The target is a ubiquitin-like domain-containing protein from Rhizophagus irregularis.

Target sequence: MYLISVPNLPPVFSVHIEASSLYFLYKANVTVDTTIELLLKCFQAHVKDVFDYKFNCAGQDLQSTDTLKNLGLKEGDYIQAVRIPFKLYVKM

Starting nanobody, numbered sequentially along the chain: QVQLVESGGGSVQAGGSLRLSCAASGSILSTANVGWYRQAPGKQRELVAAITSGGSTGYADFVKGRFTISRDNAKNTVYLQMNSLKPEDTAVYYCKALVVGTGYVVSAEDYWGQGTQVTVSS

In silico complex, binder last:
Amino acid sequence: MYLISVPNLPPVFSVHIEASSLYFLYKANVTVDTTIELLLKCFQAHVKDVFDYKFNCAGQDLQSTDTLKNLGLKEGDYIQAVRIPFKLYVKM
Amino acid sequence: QVQLVESGGGSVQAGGSLRLSCAASGSILSTANVGWYRQAPGKQRELVAAITSGGSTGYADFVKGRFTISRDNAKNTVYLQMNSLKPEDTAVYYCKALVVGTGYVVSAEDYWGQGTQVTVSS
């Protein structure tokens, strides 16, 4: 199947965000222009906890301002979500 | 279009209490993660308390059990009950709502209120 380009619309692909401590895998549909900051927001809202996370890929911490394009991330790539030590406590 | 409006700020003597409210123009707060932040003059804005869409709550260490965050979905409002107030709590308090989109491609946006002044005198 040949894709006909749609003006001003980059191709959509999927990446996986894995949090082993939660036994959790989040599939995100993204473009090359998606930032790590946006992915962090989506991940945090999806896991519904109050903790902060950072993302890591192949042992390298990702910066919030990086795009998937700048990082060279592609369809099916994995990103590790690592909980940041934080002083907030949960009150239920 | 989402608008957040804080209210309930004012002046109070040390040891007093205030209840801040964050109301949204739509029903968005029932599904949002909401945080209260504060900013004193010359300081960076700092997280005070947060409540997730699932109802989990968290507080900064400096709160030390004095503040309580809660959500009333029927009123589309998030509250910050502030007890045992100290002069160092003097700041502008802001609410922030993190809202994620429902489209196929992920999207999310932070919405901020205008802030409400809290002044605690000794």

All structures and binding changes described here are computed predictions, not experimental observations.

## Positions 58 and 104

Problem: What does G58N+Y104T, in the binder's CDR2 and CDR3, do to the starting design?

Solution: It is predicted to impair binding greatly. G58 lies close to target V50 and L88 to V90, while Y104 packs against target V12 and N29. The variant has no reliable modelled placement, so crowding at 58 and loss of the ring at 104 are only possible causes.

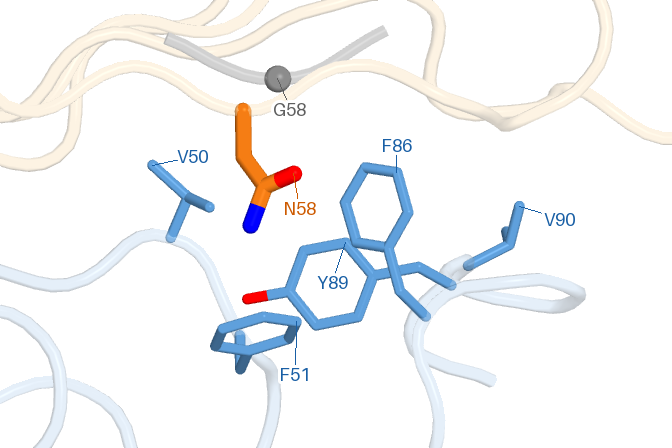
G58N near target V50, F51, F86, Y89 and V90, with the old side chain gray, the new one orange and target residues blue. Only one of the repeated predictions is pictured each time, with dashes for its possible hydrogen bonds; the text counts only contacts that most of the models share.

## Positions 52 and 57

Problem: How does the start respond to T52A+T57H, both in CDR2?

Solution: The variant is a better predicted binder and becomes the current lead. A52 still rests against target K48 and D49, though it gives up V50, and binder S53 loses its hydrogen bond to K48. H57 lacks threonine's backbone pairing with target K91, but still hydrogen-bonds to that backbone and adds packing against the residue. The new packing may outweigh the losses, although neither edit is tested alone.

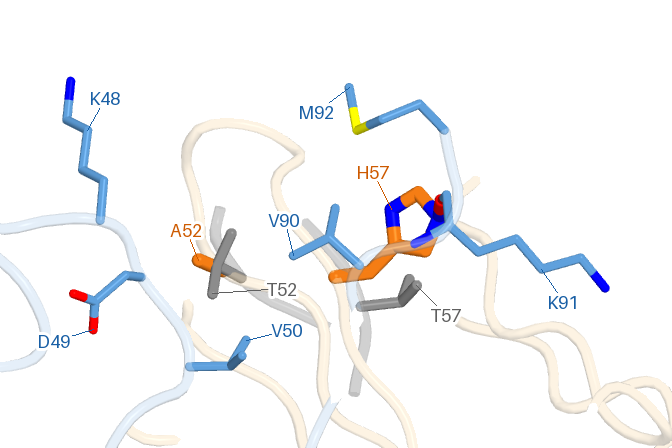
T52A+T57H with target K48, D49, V50, V90, K91 and M92.

## Positions 59 and 104

Problem: What happens when two tyrosines, in CDR2 and CDR3, are replaced through Y59P+Y104Q?

Solution: A much weaker binder is expected. The backbone hydrogen bonds survive, from 59 to target Y89 and from 104 to target N29. However, P59 loses the packing on target K91, and Q104 loses that on V12 and N29. Backbone bonds alone seem unable to make up for the missing rings.

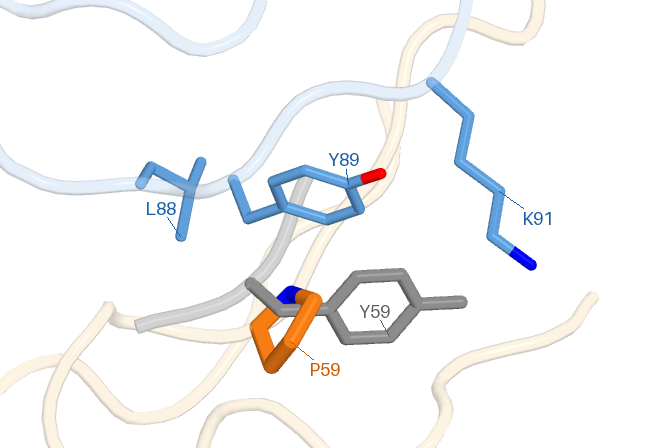
Y59P beside target L88, Y89 and K91.

## Positions 57, 105 and 110

Problem: How does H57Y+V105L+D110E, spanning CDR2 and CDR3, compare with the current lead?

Solution: It is a poorer predicted binder. Y57 still leans on target K91 but loses the hydrogen bond. L105 extends its packing from target V12 to V30 and T31. E110 keeps aspartate's charge, yet the longer side chain no longer forms the salt bridge to target K41. The lost polar contacts plausibly cost more than the leucine adds.

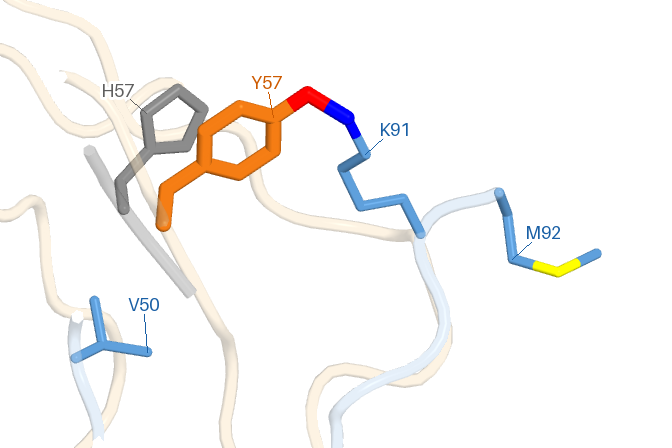
H57Y next to target V50, K91 and M92.

## Positions 33, 56 and 59

Problem: What follows from N33T+S56N+Y59F, in CDR1 and CDR2?

Solution: These edits are predicted to improve binding, and the variant becomes the current lead. S56 only grazes the target, whereas N56 hydrogen-bonds to the target's K48 backbone and to Y89. An amide reaches farther than a serine hydroxyl and can both donate and accept, making it the likeliest contributor. Position 33 stays peripheral. F59 loses the backbone bond to target Y89 and the packing on K91, so its own benefit is unclear.

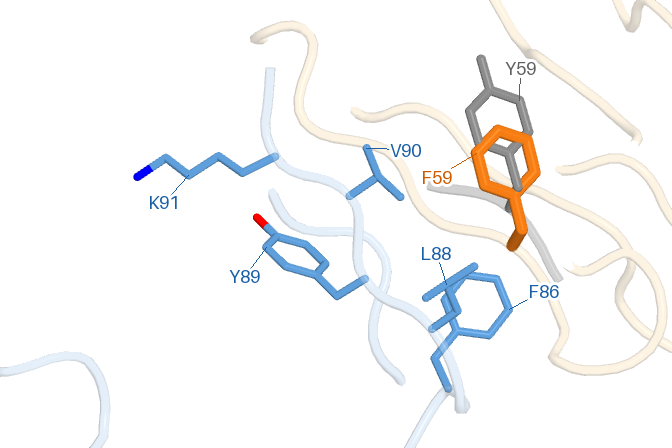
Y59F among target F86, L88, Y89, V90 and K91.

## Positions 98, 107 and 110

Problem: How does CDR3 take L98H+S107D+D110P?

Solution: Predicted binding falls sharply. In the current lead, L98 packs against target K41 and D110 pairs with its charge, while S107 brushes target L38 and C42. Proline cannot form that salt bridge, and aspartate at 107 puts a charge near nonpolar residues. With no dependable model of the complex, these reasons remain inferences.

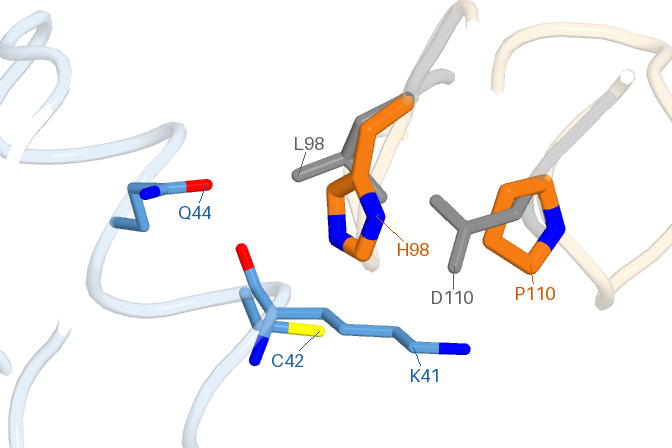
L98H+D110P near target K41, C42 and Q44, with the variant overlaid on the earlier design's pose.

## Positions 100 and 105

Problem: What is the effect of exchanging two CDR3 valines through V100L+V105G?

Solution: The result is a far poorer predicted binder. V100 normally sits against target A45, in a helix, and V105 against target V12. Leucine may be too large for the first site, while glycine removes the second side chain and loosens the loop. The variant cannot be placed confidently enough to tell.

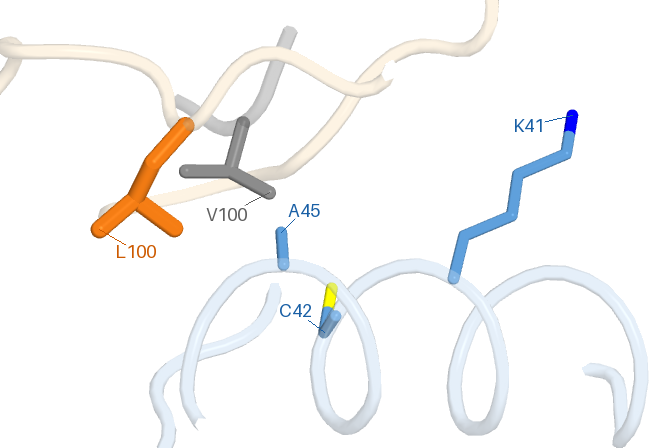
V100L facing target K41, C42 and A45.

## Positions 52, 104 and 106

Problem: What does A52S+Y104P+V106P, in CDR2 and CDR3, bring?

Solution: It is expected to be a much weaker binder, with no convincing bound arrangement. In the current lead, V106 packs on target A28 and C42 and pairs its backbone with target N29, on a strand. Proline has no backbone NH and could disrupt that pairing. The Y104 ring also goes, and A52S adds a hydroxyl near target K48.

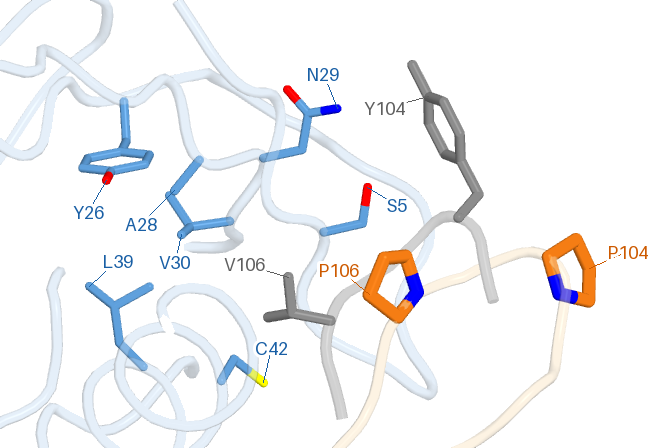
Y104P+V106P with target S5, Y26, A28, N29, V30, L39 and C42.

## Positions 59 and 110

Problem: Where does F59W+D110S, in CDR2 and CDR3, leave the design?

Solution: The pair is predicted to impair binding severely. F59 only skims target L88, whereas W59 packs on target Y89 and K91, and binder D61 gains a hydrogen bond to Y89. Neutral S110, however, loses the salt bridge to target K41. That bridge may matter more than the added contacts, though tryptophan could carry its own cost.

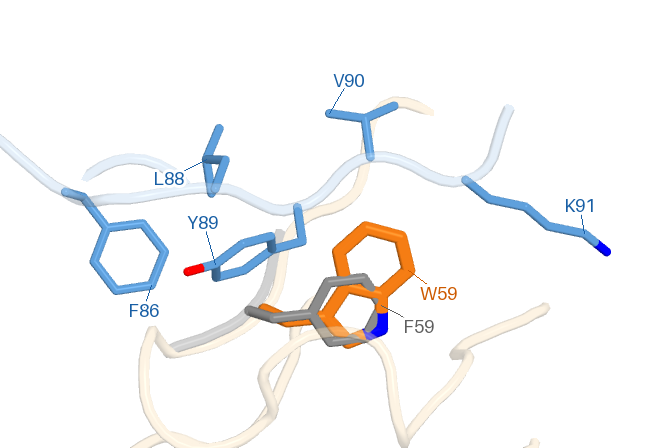
F59W alongside target F86, L88, Y89, V90 and K91.

## Positions 100 and 104

Problem: How do the smaller CDR3 side chains of V100A+Y104I fare?

Solution: They give a poorer predicted binder. A100 hardly reaches target A45, and I104 keeps the backbone bond to target N29 but loses tyrosine's packing on V12 and N29. Binder L98 picks up target Q44 and A45, and V105 picks up target T31, apparently without repaying the loss.

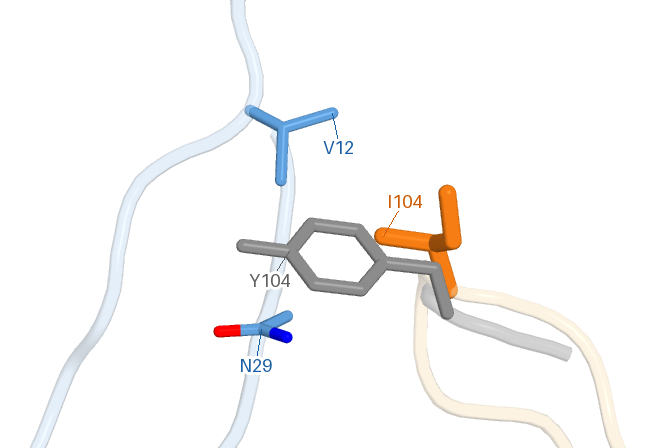
Y104I beside target V12 and N29.

## Positions 31, 105 and 106

Problem: What about T31I+V105P+V106A, in the binder's CDR1 and CDR3?

Solution: A large drop in binding is predicted, and the variant finds no trustworthy position on the target. Binder T31 has no persistent contact to lose, which casts suspicion on CDR3. Proline restricts the backbone near target V12, and alanine offers less surface than V106 to target A28 and C42.

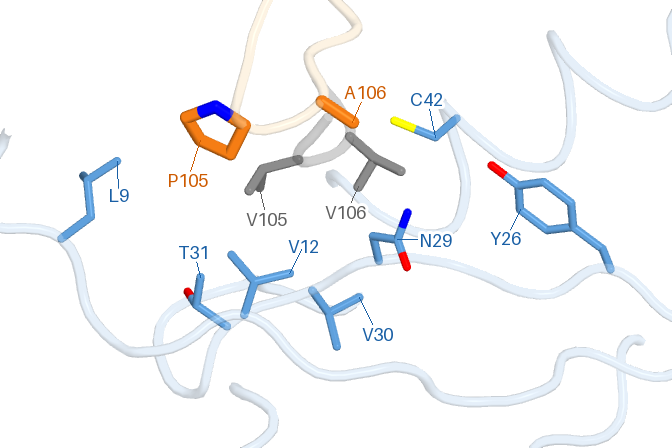
V105P+V106A with target L9, V12, Y26, N29, V30, T31 and C42.

## Positions 51 and 104

Problem: What changes with I51V+Y104L, in CDR2 and CDR3?

Solution: The variant is expected to be a weaker binder. Position 51 stays at the margin of target V50. L104 retains target V12 and the backbone bond to N29, but stops packing on N29, perhaps because it lacks a flat ring. Elsewhere, V105 gains target T31, while N56 loses its bond to target K48 and V100 its packing on A45.

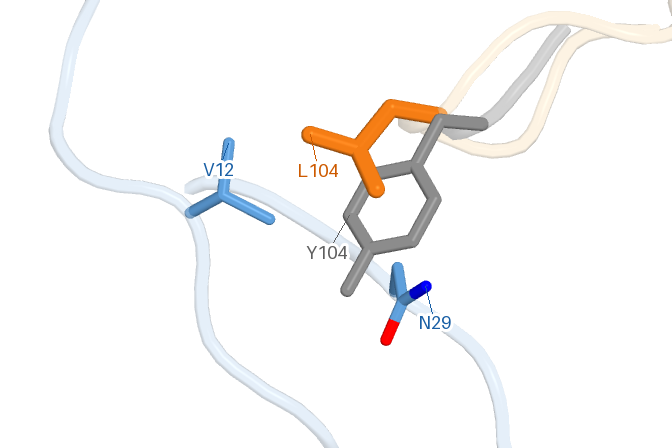
Y104L near target V12 and N29.

## Positions 51, 59 and 107

Problem: How does I51A+F59W+S107I, across CDR2 and CDR3, measure up?

Solution: It is a far poorer predicted binder, without a credible modelled complex. All three original residues touch the target only lightly, so lost contacts explain little. Larger side chains may crowd target L88 from position 59, or L38 and C42 from 107, and I51A may disturb the nanobody's own packing.

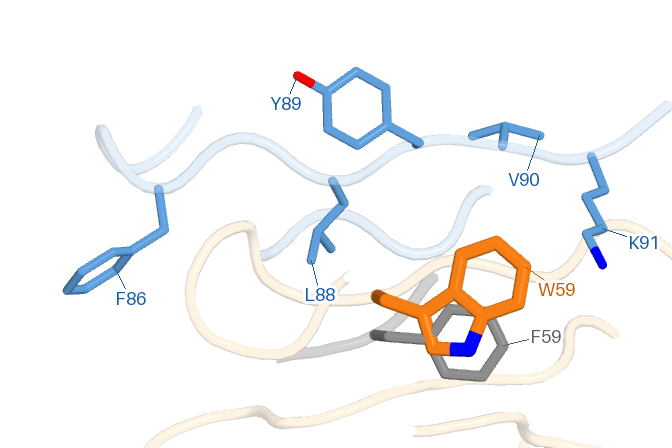
F59W with target F86, L88, Y89, V90 and K91.

## Positions 51, 55 and 58

Problem: What does CDR2 make of I51V+G55S+G58R?

Solution: The combination is predicted to impair binding. V51 changes little, and S55 loses a glancing contact with target M92. R58 packs on target V50, F51 and F86, which glycine does not. The contacts do not explain the decline, but placing a charge among nonpolar residues, or losing glycine's backbone freedom, could be costly.

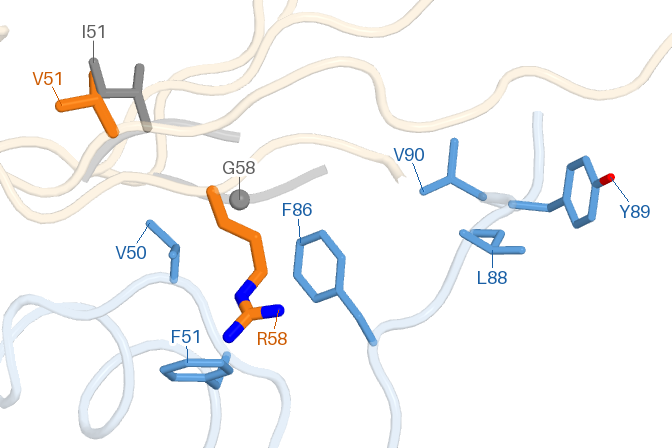
I51V+G58R with target V50, F51, F86, L88, Y89 and V90.

## Positions 52 and 56

Problem: What if A52T+N56S restores two starting residues in CDR2?

Solution: Weaker binding is expected. T52 packs on target K48 and D49 just as alanine does, but S56 lacks asparagine's hydrogen bonds to target K48 and Y89. This supports a role for N56, although the two reversions are not separated.

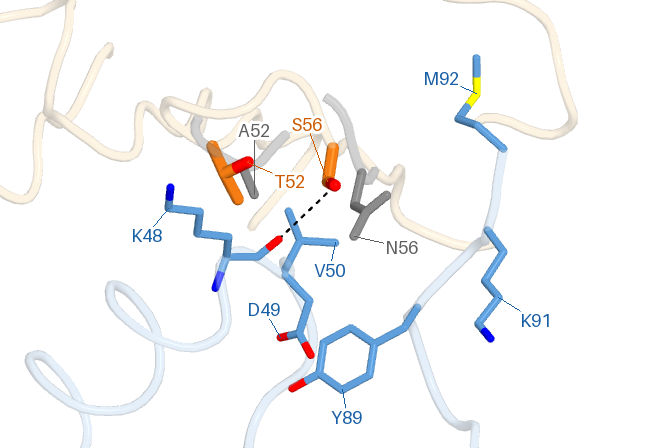
A52T+N56S with target K48, D49, V50, Y89, K91 and M92.

## Positions 52 and 104

Problem: How does A52S+Y104P behave with V106 left in place?

Solution: It is a poorer predicted binder than the current lead. S52 keeps its packing and adds a hydrogen bond to the target's K48 backbone. P104 holds the backbone bond to target N29 but loses the packing on V12 and N29, the likelier cost. The earlier variant that also carries V106P fares far worse, which singles out that proline as damaging in this background.

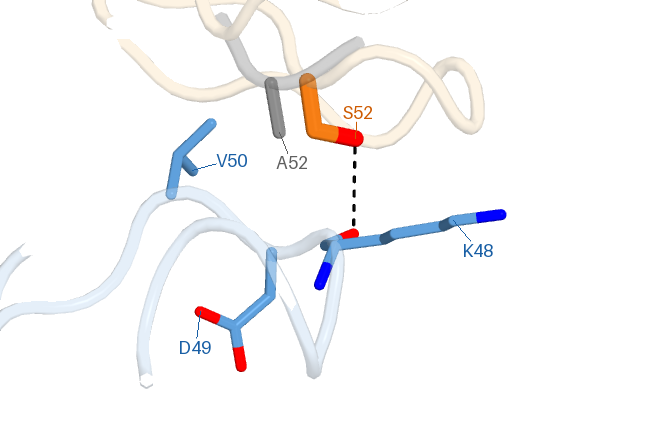
A52S beside target K48, D49 and V50.

## Positions 59 and 105

Problem: What comes of F59Y+V105A, in CDR2 and CDR3?

Solution: It is predicted to impair binding greatly. Y59 regains its backbone bond to target Y89 and packs on Y89 and K91, while A105 trades target V12 for V30. Losing the valine's hold on V12 is a plausible cause, but the contacts alone hardly account for so large a drop.

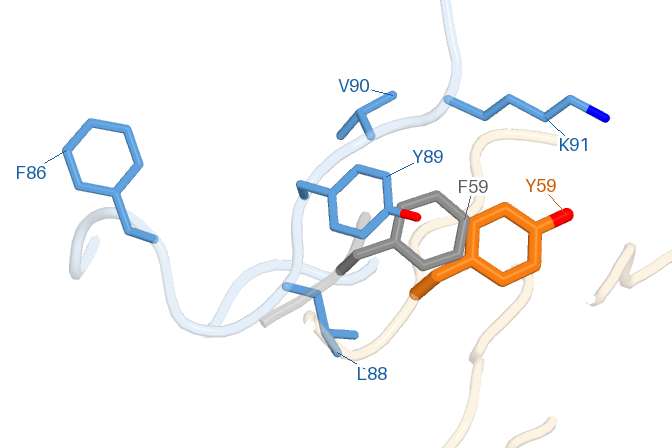
F59Y near target F86, L88, Y89, V90 and K91.

## What the target wants

The best design carries N33T+T52A+S56N+T57H+Y59F. It is expected to be a much stronger binder than the start, with moderate confidence in its modelled interface.

Final sequence: QVQLVESGGGSVQAGGSLRLSCAASGSILSTATVGWYRQAPGKQRELVAAIASGGNHGFADFVKGRFTISRDNAKNTVYLQMNSLKPEDTAVYYCKALVVGTGYVVSAEDYWGQGTQVTVSS

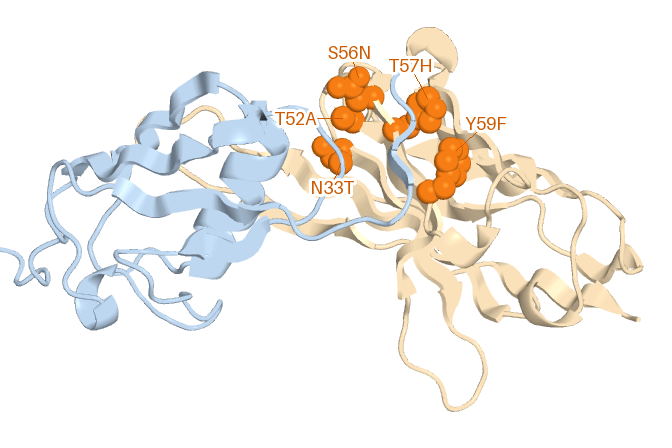
The whole final complex, with the target pale blue, the binder pale orange and side chains that differ from the start as orange spheres.

The predictions favor keeping the original CDR3. That means an aromatic Y104 against target V12 and N29, and medium nonpolar side chains at V100, V105 and V106 against target A45, V12 and the A28 and C42 patch, respectively. The backbones of 104 and 106 hydrogen-bond to target N29. L98 and A108 pack against target K41, and a short acid, D110, pairs with its charge.

In CDR2, the predictions favor a small A52 against target K48 and D49, an amide at 56 bonding to target K48 and Y89, and H57, which in the final model packs on target V90 and pairs with its backbone. The binder's A50 meets target V50, while framework residues L47 and D61 rest on target F86 and K87.

They disfavor proline at 106, and variants that replace Y104, V105, D110 or G58, or put tryptophan at 59. Because edits come in groups, most of these preferences are inferred from recurring patterns. Throughout, extra contacts do not ensure better predicted binding when established CDR3 packing or the salt bridge to target K41 is lost.